User: How does a nanobody grip a site where greasy side chains and exposed strand backbone lie among charged residues? The target is a nuclear transport factor 2 family protein from Lactobacillaceae.

Target: MSLEELENKQAISEVISKFSALELDVDKQSELFTPDTHIEIFMDGNKVLEANGRQEMKEKFGTLTAEKSYHMNGQQVITLESAEKAIDLHYCKATLIAKDKEGNTTITTNYIRYTDTLVKQEGKWLISNRHQEFVITDTRPFNA

Starting nanobody: EVQLVESGGGLVQAGGSLRLSCVASGINDFSNVLAWYRQPPGNERDWVATINDDPSWEADSVKGRFTVSRDNAKNTLYLQMNSLEPEDTATYYCWDVKHTIWGQGTLVTVSS

Predicted starting complex, target first:
Amino acid sequence: MSLEELENKQAISEVISKFSALELDVDKQSELFTPDTHIEIFMDGNKVLEANGRQEMKEKFGTLTAEKSYHMNGQQVITLESAEKAIDLHYCKATLIAKDKEGNTTITTNYIRYTDTLVKQEGKWLISNRHQEFVITDTRPFNA
Amino acid sequence: EVQLVESGGGLVQAGGSLRLSCVASGINDFSNVLAWYRQPPGNERDWVATINDDPSWEADSVKGRFTVSRDNAKNTLYLQMNSLEPEDTATYYCWDVKHTIWGQGTLVTVSS
């Protein structure tokens, strides 16, 4: 593995980690995507949401709120297809505390698999395509 | 046994409106995530709209024309379809995230 390949994989890993570290700050998260990005979300094999471009991403994802969130990234496999294109496969355990429609506090744990296509534009790696699959979702009462 | 039952389809001229309904038999409560899909003749099933309790989202092809909503007291999911186009012709299906069985759907035909 060349130094250039190692530097590119490290930069991509930092983009992915930064996305999760921003938690629910969708405005800042959108800056990690290409302007014309495409995002699809799946549950149980069915598409439940899509967004085209940063503006749609902010509008659609900005409606998802929680009182607390904690995103923990897991396994990551980065494949460099070229010096300017990559595929990133990673997992994330996302925990959310929120109120349901009846005012009860709940804890939701999402086990998410991401397949991201990234491109290098003006020296920056940006997400150009995201397939986000909620593999397991578990919601329980939360007694704080 | 859970069954999802779609209704309200029919023949309508382009520019017209229809309201589709979906009820569940065998349970009293829909889950928090519900969606509509459509299958045009000879094509794959496409996502149309999702509602997660309050917020909702629509596919770009129907944004501004279709509205998804739910009435929890009646355990009913709705799809209000306005400004219908011939490309909206399809069998429409509802879906509940906790129930993966597809019903027969309801046919919408939009004539030019």

Advisor: It has to cover the nonpolar patches while leaving buried polar groups with partners. All structures and binding outcomes here are predictions, with no measurements behind them. Numbering runs sequentially along each chain, not by an antibody scheme, and every substitution is in the nanobody.

User: Take T50S, D53S, W95V and V97F. Thr50 touches target Val48 and hydrogen-bonds to its backbone, while Asp53 meets target Lys101, Trp95 target Asn46 and Val48, and Val97 target Met43. Is this mutant worth pursuing?

Advisor: No, it is predicted to bind far worse, and no reliable complex emerges. Shrinking Thr50 and Trp95 may remove needed packing, but the four substitutions cannot be separated.

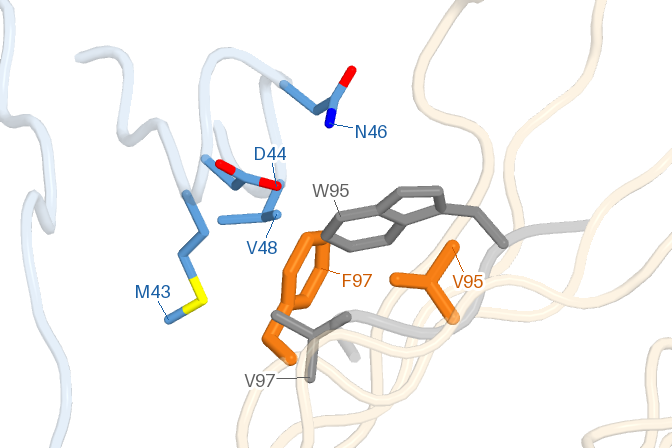
V97F and W95V near target Met43, Asp44, Asn46 and Val48, with old side chains gray, new ones orange and target residues blue. The close-ups each come from a single predicted structure, whose polar contacts are dashed; a bond that most other predictions lack is treated as absent in the text.

User: D54E changes a CDR2 residue with no stable target contact. Which binds more tightly, mutant or parent sequence?

Advisor: The mutant, by prediction, so it becomes the parent sequence. Glu54 makes no lasting contact either. Elsewhere, Trp47 gains a hydrogen bond to the backbone of target Val48, Trp95 reaches target Met43, and Asp53 leaves target Lys101. Any benefit seems indirect.

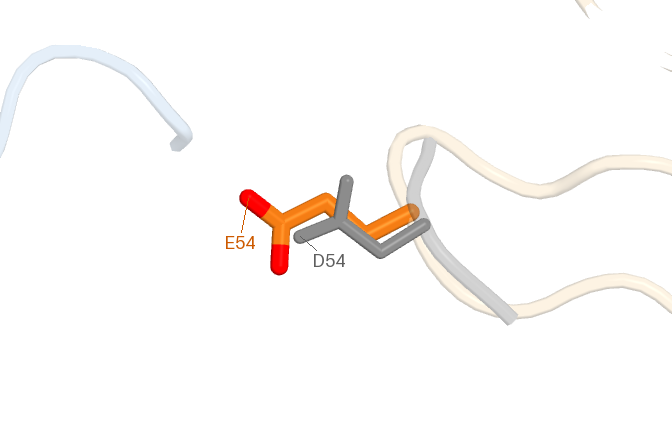
D54E, with no target residue close enough to draw.

User: Thr100 in CDR3 only grazes target Asp44. Can T100K out-bind the parent sequence?

Advisor: Yes, it is expected to, and it carries forward. Lys100 and Trp95 both settle against target Asp44, although Val33 loses its packing on target Met43. Lysine's reach and positive charge plausibly suit this acidic loop residue.

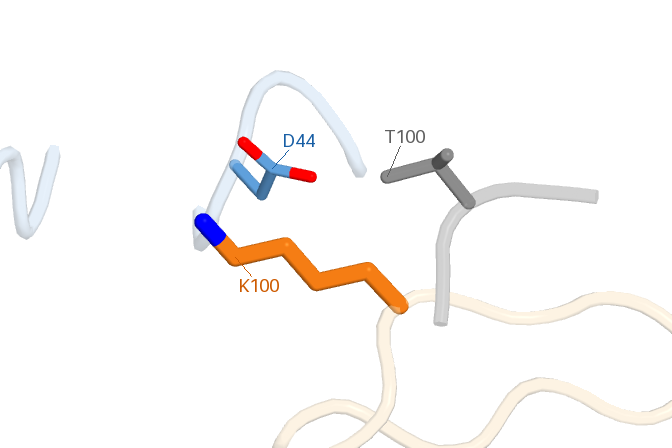
T100K beside target Asp44.

User: Val33 in CDR1 now just brushes target Met43. Is V33I worth pursuing?

Advisor: Not for binding, which is predicted to stay about the same, so valine remains. Ile33 does rest on target Met43, but Glu58 loses a backbone hydrogen bond to target Lys60, perhaps cancelling the gain.

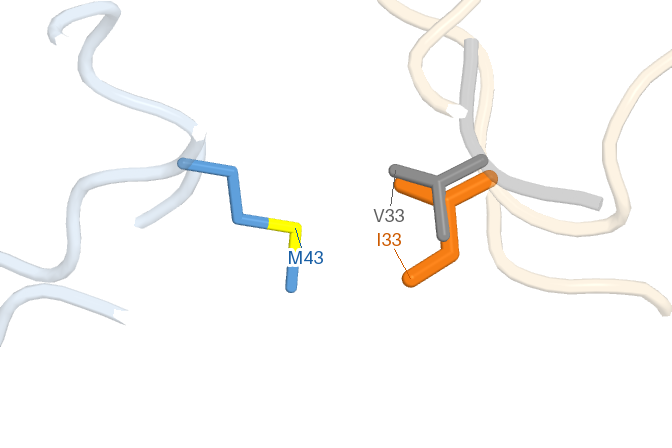
V33I beside target Met43.

User: Consider T50R, P55S and W95Y. Thr50 holds target Val48, Pro55 skims target Thr63 and Leu64, and Trp95 covers target Met43, Asp44 and Asn46. Which binds more tightly, mutant or parent sequence?

Advisor: The parent sequence, by a wide predicted margin. The mutant finds no convincing placement. Arginine may be too long for threonine's spot against the strand, and tyrosine offers less surface than tryptophan.

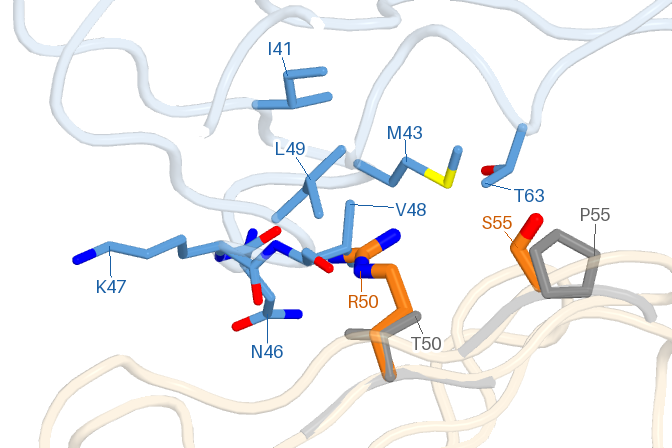
T50R and P55S laid onto the parent's pose, near target Ile41, Met43, Asn46 to Leu49 and Thr63.

User: Can T50S, D53Y, P55G and K100L together out-bind the parent sequence? The old residues meet target Val48, Lys101, Thr63 with Leu64, and Asp44, respectively.

Advisor: No, the mutant falls far short in the prediction, with no dependable binding mode. Serine lacks threonine's methyl, glycine could loosen CDR2, and leucine removes the positive charge beside target Asp44. Any of the four might contribute.

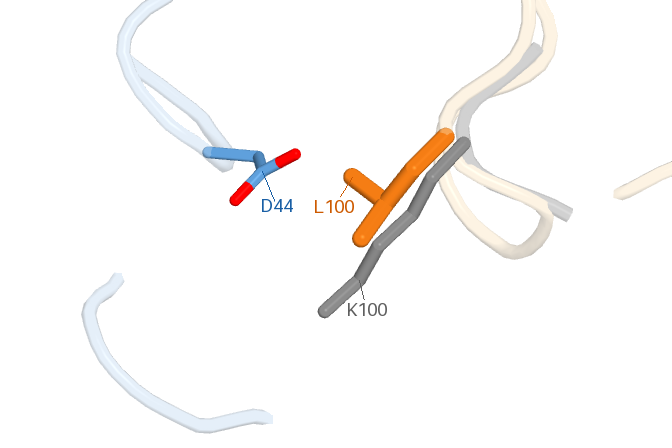
K100L laid onto the parent's pose, beside target Asp44.

User: What about F30K, N52W, W57F and E58Y? Phe30 and Asn52 have no lasting contacts. Trp57 lies on target Leu49, Lys60 and Leu64, hydrogen-bonding to that lysine's backbone, and Glu58's backbone bonds to the same lysine. Is this worth pursuing?

Advisor: Yes, it is predicted to bind better, and all four join the parent sequence. Trp52 spreads across target Ile41, Met43, Leu49, Leu64 and Phe134. Phe57 keeps the packing without the hydrogen bond, Tyr58 hardly reaches target Lys60, and Lys30 stays free. Val33 regains target Met43, and Glu54 forms a salt bridge with target Lys101 while Asp60 loses one with target Lys60. Covering the hydrophobic patch with Trp52 is a likely explanation, though no mutant isolates it.

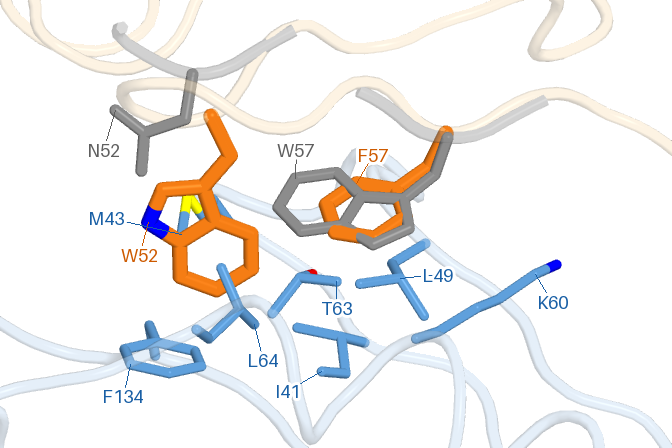
W57F and N52W among target Ile41, Met43, Leu49, Lys60, Thr63, Leu64 and Phe134.

User: Take L34M, S56T and V97A. Leu34 and Ser56 have no stable contacts, and Val97 rests on target Met43. Which binds more tightly, mutant or parent sequence?

Advisor: The mutant is computed to, and all three are kept. Met34 and Thr56 still hold nothing on the target, and Ala97 only grazes target Met43. The contacts do not explain the gain.

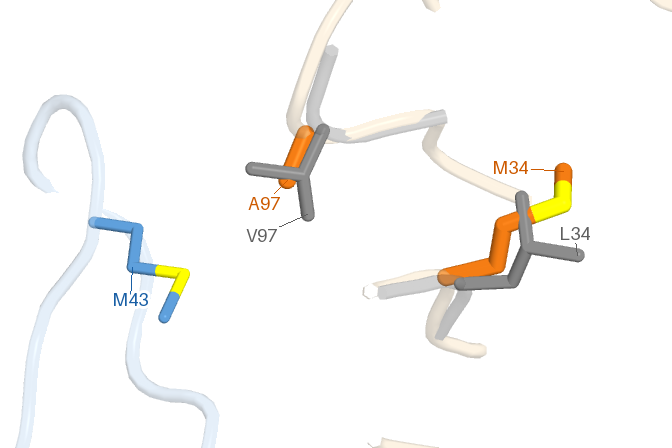
V97A and L34M, with target Met43.

User: Pro55 now sits against target Thr63. Can P55S alone out-bind the parent sequence?

Advisor: No, the prediction is roughly a tie, so proline stays. Ser55 hydrogen-bonds to the backbone and side chain of target Thr63. Those bonds may merely repay the cost of displacing water and losing proline's rigidity.

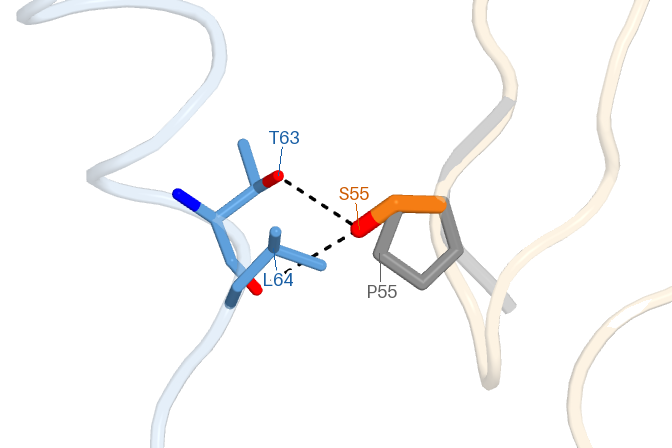
P55S beside target Thr63 and Leu64.

User: Consider F57L, A59G and W95I. Phe57 covers target Leu49, Lys60 and Leu64, Ala59 brushes target Glu50, and Trp95 spans target Met43, Asp44 and Asn46. Is this worth pursuing?

Advisor: No, its predicted binding is much worse. Leu57 loses target Leu64, Gly59 has no stable contact, and Ile95 keeps only target Asn46, on which Tyr37 stops packing. Val33, Pro55 and Ala97 gain contacts, but these apparently cannot replace two aromatic rings.

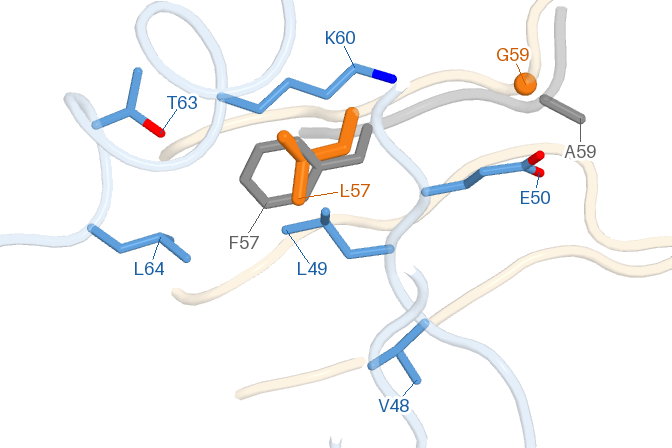
F57L and A59G near target Val48, Leu49, Glu50, Lys60, Thr63 and Leu64.

User: Take T50F, W95L and A97L. Thr50 holds target Val48, Trp95 spans target Met43, Asp44 and Asn46, and Ala97 skims that methionine. Which binds more tightly, mutant or parent sequence?

Advisor: The parent sequence is strongly favored in the prediction, and the mutant's position is uncertain. Phenylalanine cannot make threonine's side-chain hydrogen bond, and leucine probably covers too little at position 95.

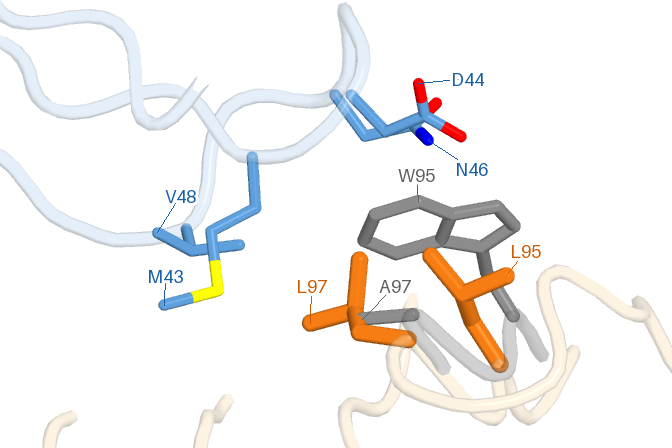
W95L and A97L near target Met43, Asp44, Asn46 and Val48.

User: Asn28 in CDR1 has no lasting target contact. Can N28S out-bind the parent sequence?

Advisor: No, it is expected to tie and is not kept. Ser28 also stays clear of the target, so this polar swap probably matters little.

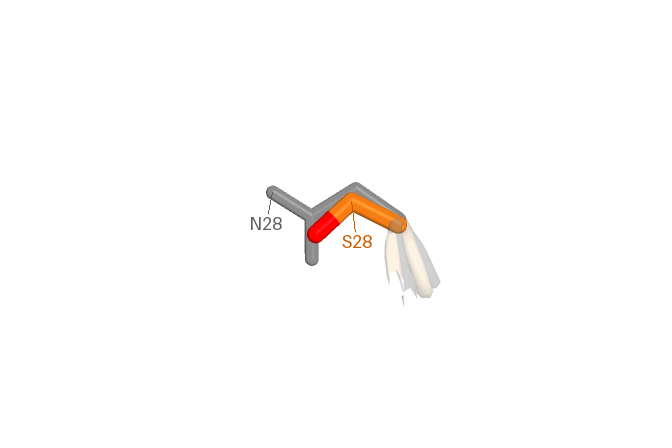
N28S, with no target residue close enough to draw.

User: What about V33I, W95Y and K100D? Val33 touches target Met43, Lys100 touches target Asp44, and Trp95 touches both plus target Asn46. Is this worth pursuing?

Advisor: No, it is modelled as binding far worse. Ile33 keeps its contact. Tyr95 hydrogen-bonds to target Asn46 and the backbone of target Met43, but packs only against the asparagine, where Tyr37 loses its packing. Asp100 puts negative charge beside target Asp44. Since V33I alone is about neutral in an earlier parent, repulsion and the smaller ring are the likelier causes.

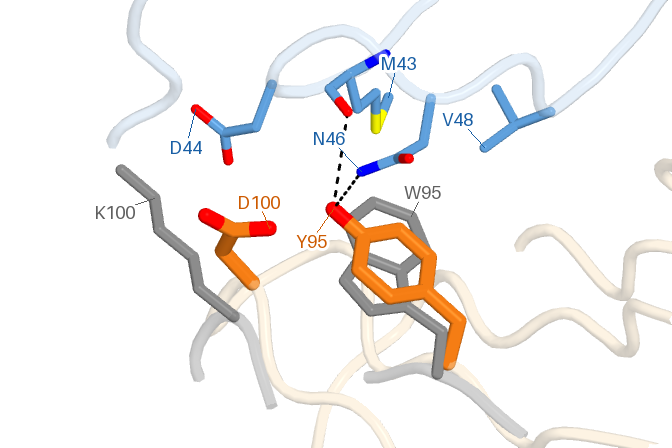
W95Y and K100D near target Met43, Asp44, Asn46 and Val48.

User: F57S alone replaces the ring lying on target Leu49, Lys60 and Leu64. Which binds more tightly, mutant or parent sequence?

Advisor: The parent sequence, by a large computed margin. Ser57 touches target Leu49 and hydrogen-bonds to target Lys60, but both it and Trp52 lose target Leu64. New salt bridges, from Lys63 to target Glu56 and Lys100 to target Asp44, do not compensate. This suggests that nonpolar bulk matters at position 57.

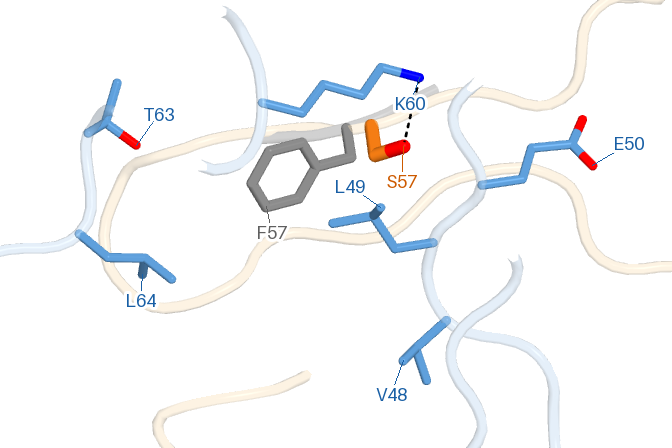
F57S near target Val48, Leu49, Glu50, Lys60, Thr63 and Leu64.

User: Ala59 only brushes target Glu50. Can A59W out-bind the parent sequence?

Advisor: No, they are predicted to be about equal, and alanine stays. Trp59 also just skims target Glu50, so its extra bulk apparently finds nothing to fill.

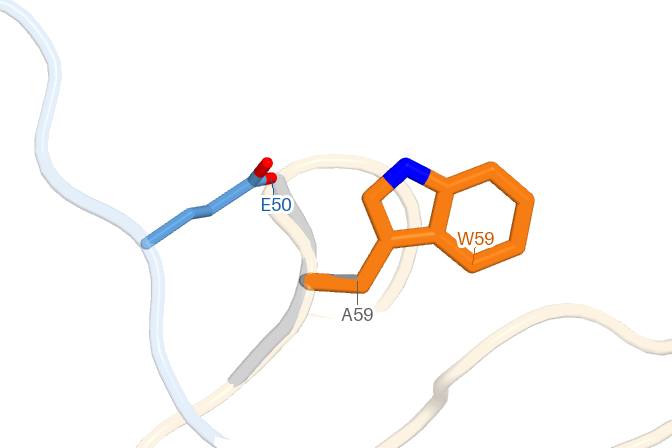
A59W beside target Glu50.

User: Which design comes out best, and what does this target want?

Advisor: The best carries F30K, L34M, N52W, D54E, S56T, W57F, E58Y, V97A and T100K. It is predicted to bind far better than the start, with a confidently modelled interface.

Final nanobody: EVQLVESGGGLVQAGGSLRLSCVASGINDKSNVMAWYRQPPGNERDWVATIWDEPTFYADSVKGRFTVSRDNAKNTLYLQMNSLEPEDTATYYCWDAKHKIWGQGTLVTVSS

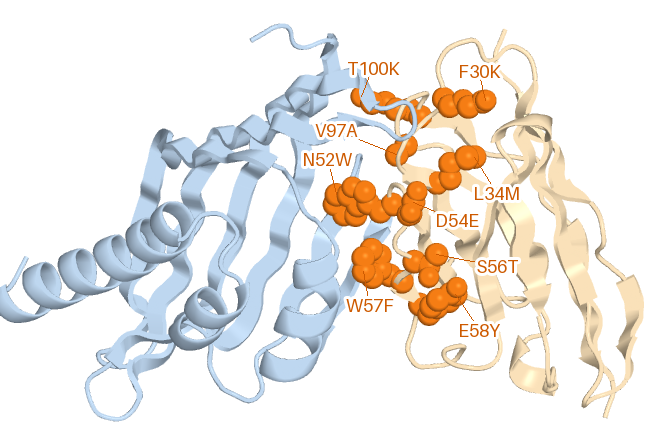
The final complex, with the target pale blue, the nanobody pale orange and side chains that differ from the start as orange spheres.

The predictions favor aromatic cover from CDR2: Trp52 over the hydrophobic patch of target Ile41, Met43, Leu49, Leu64 and Phe134, and Phe57 across target Leu49, Lys60 and Leu64. Along the target strand from Asn46 to Glu50, Tyr37 and Thr50 supply backbone hydrogen bonds, with packing from Trp47 and Trp102. In CDR3, they favor broad Trp95 over target Met43, Asp44 and Asn46, with long, positive Lys100 beside that aspartate.

They disfavor a small polar residue at position 57 and, less certainly, an acid at 100. Every mutant replacing Thr50 or Trp95 fares far worse, though always alongside other substitutions. Extra bulk at 33 or 59 and added hydrogen bonds at 55 bring no clear predicted gain, so preserving the aromatic packing and the bonds to the strand comes first.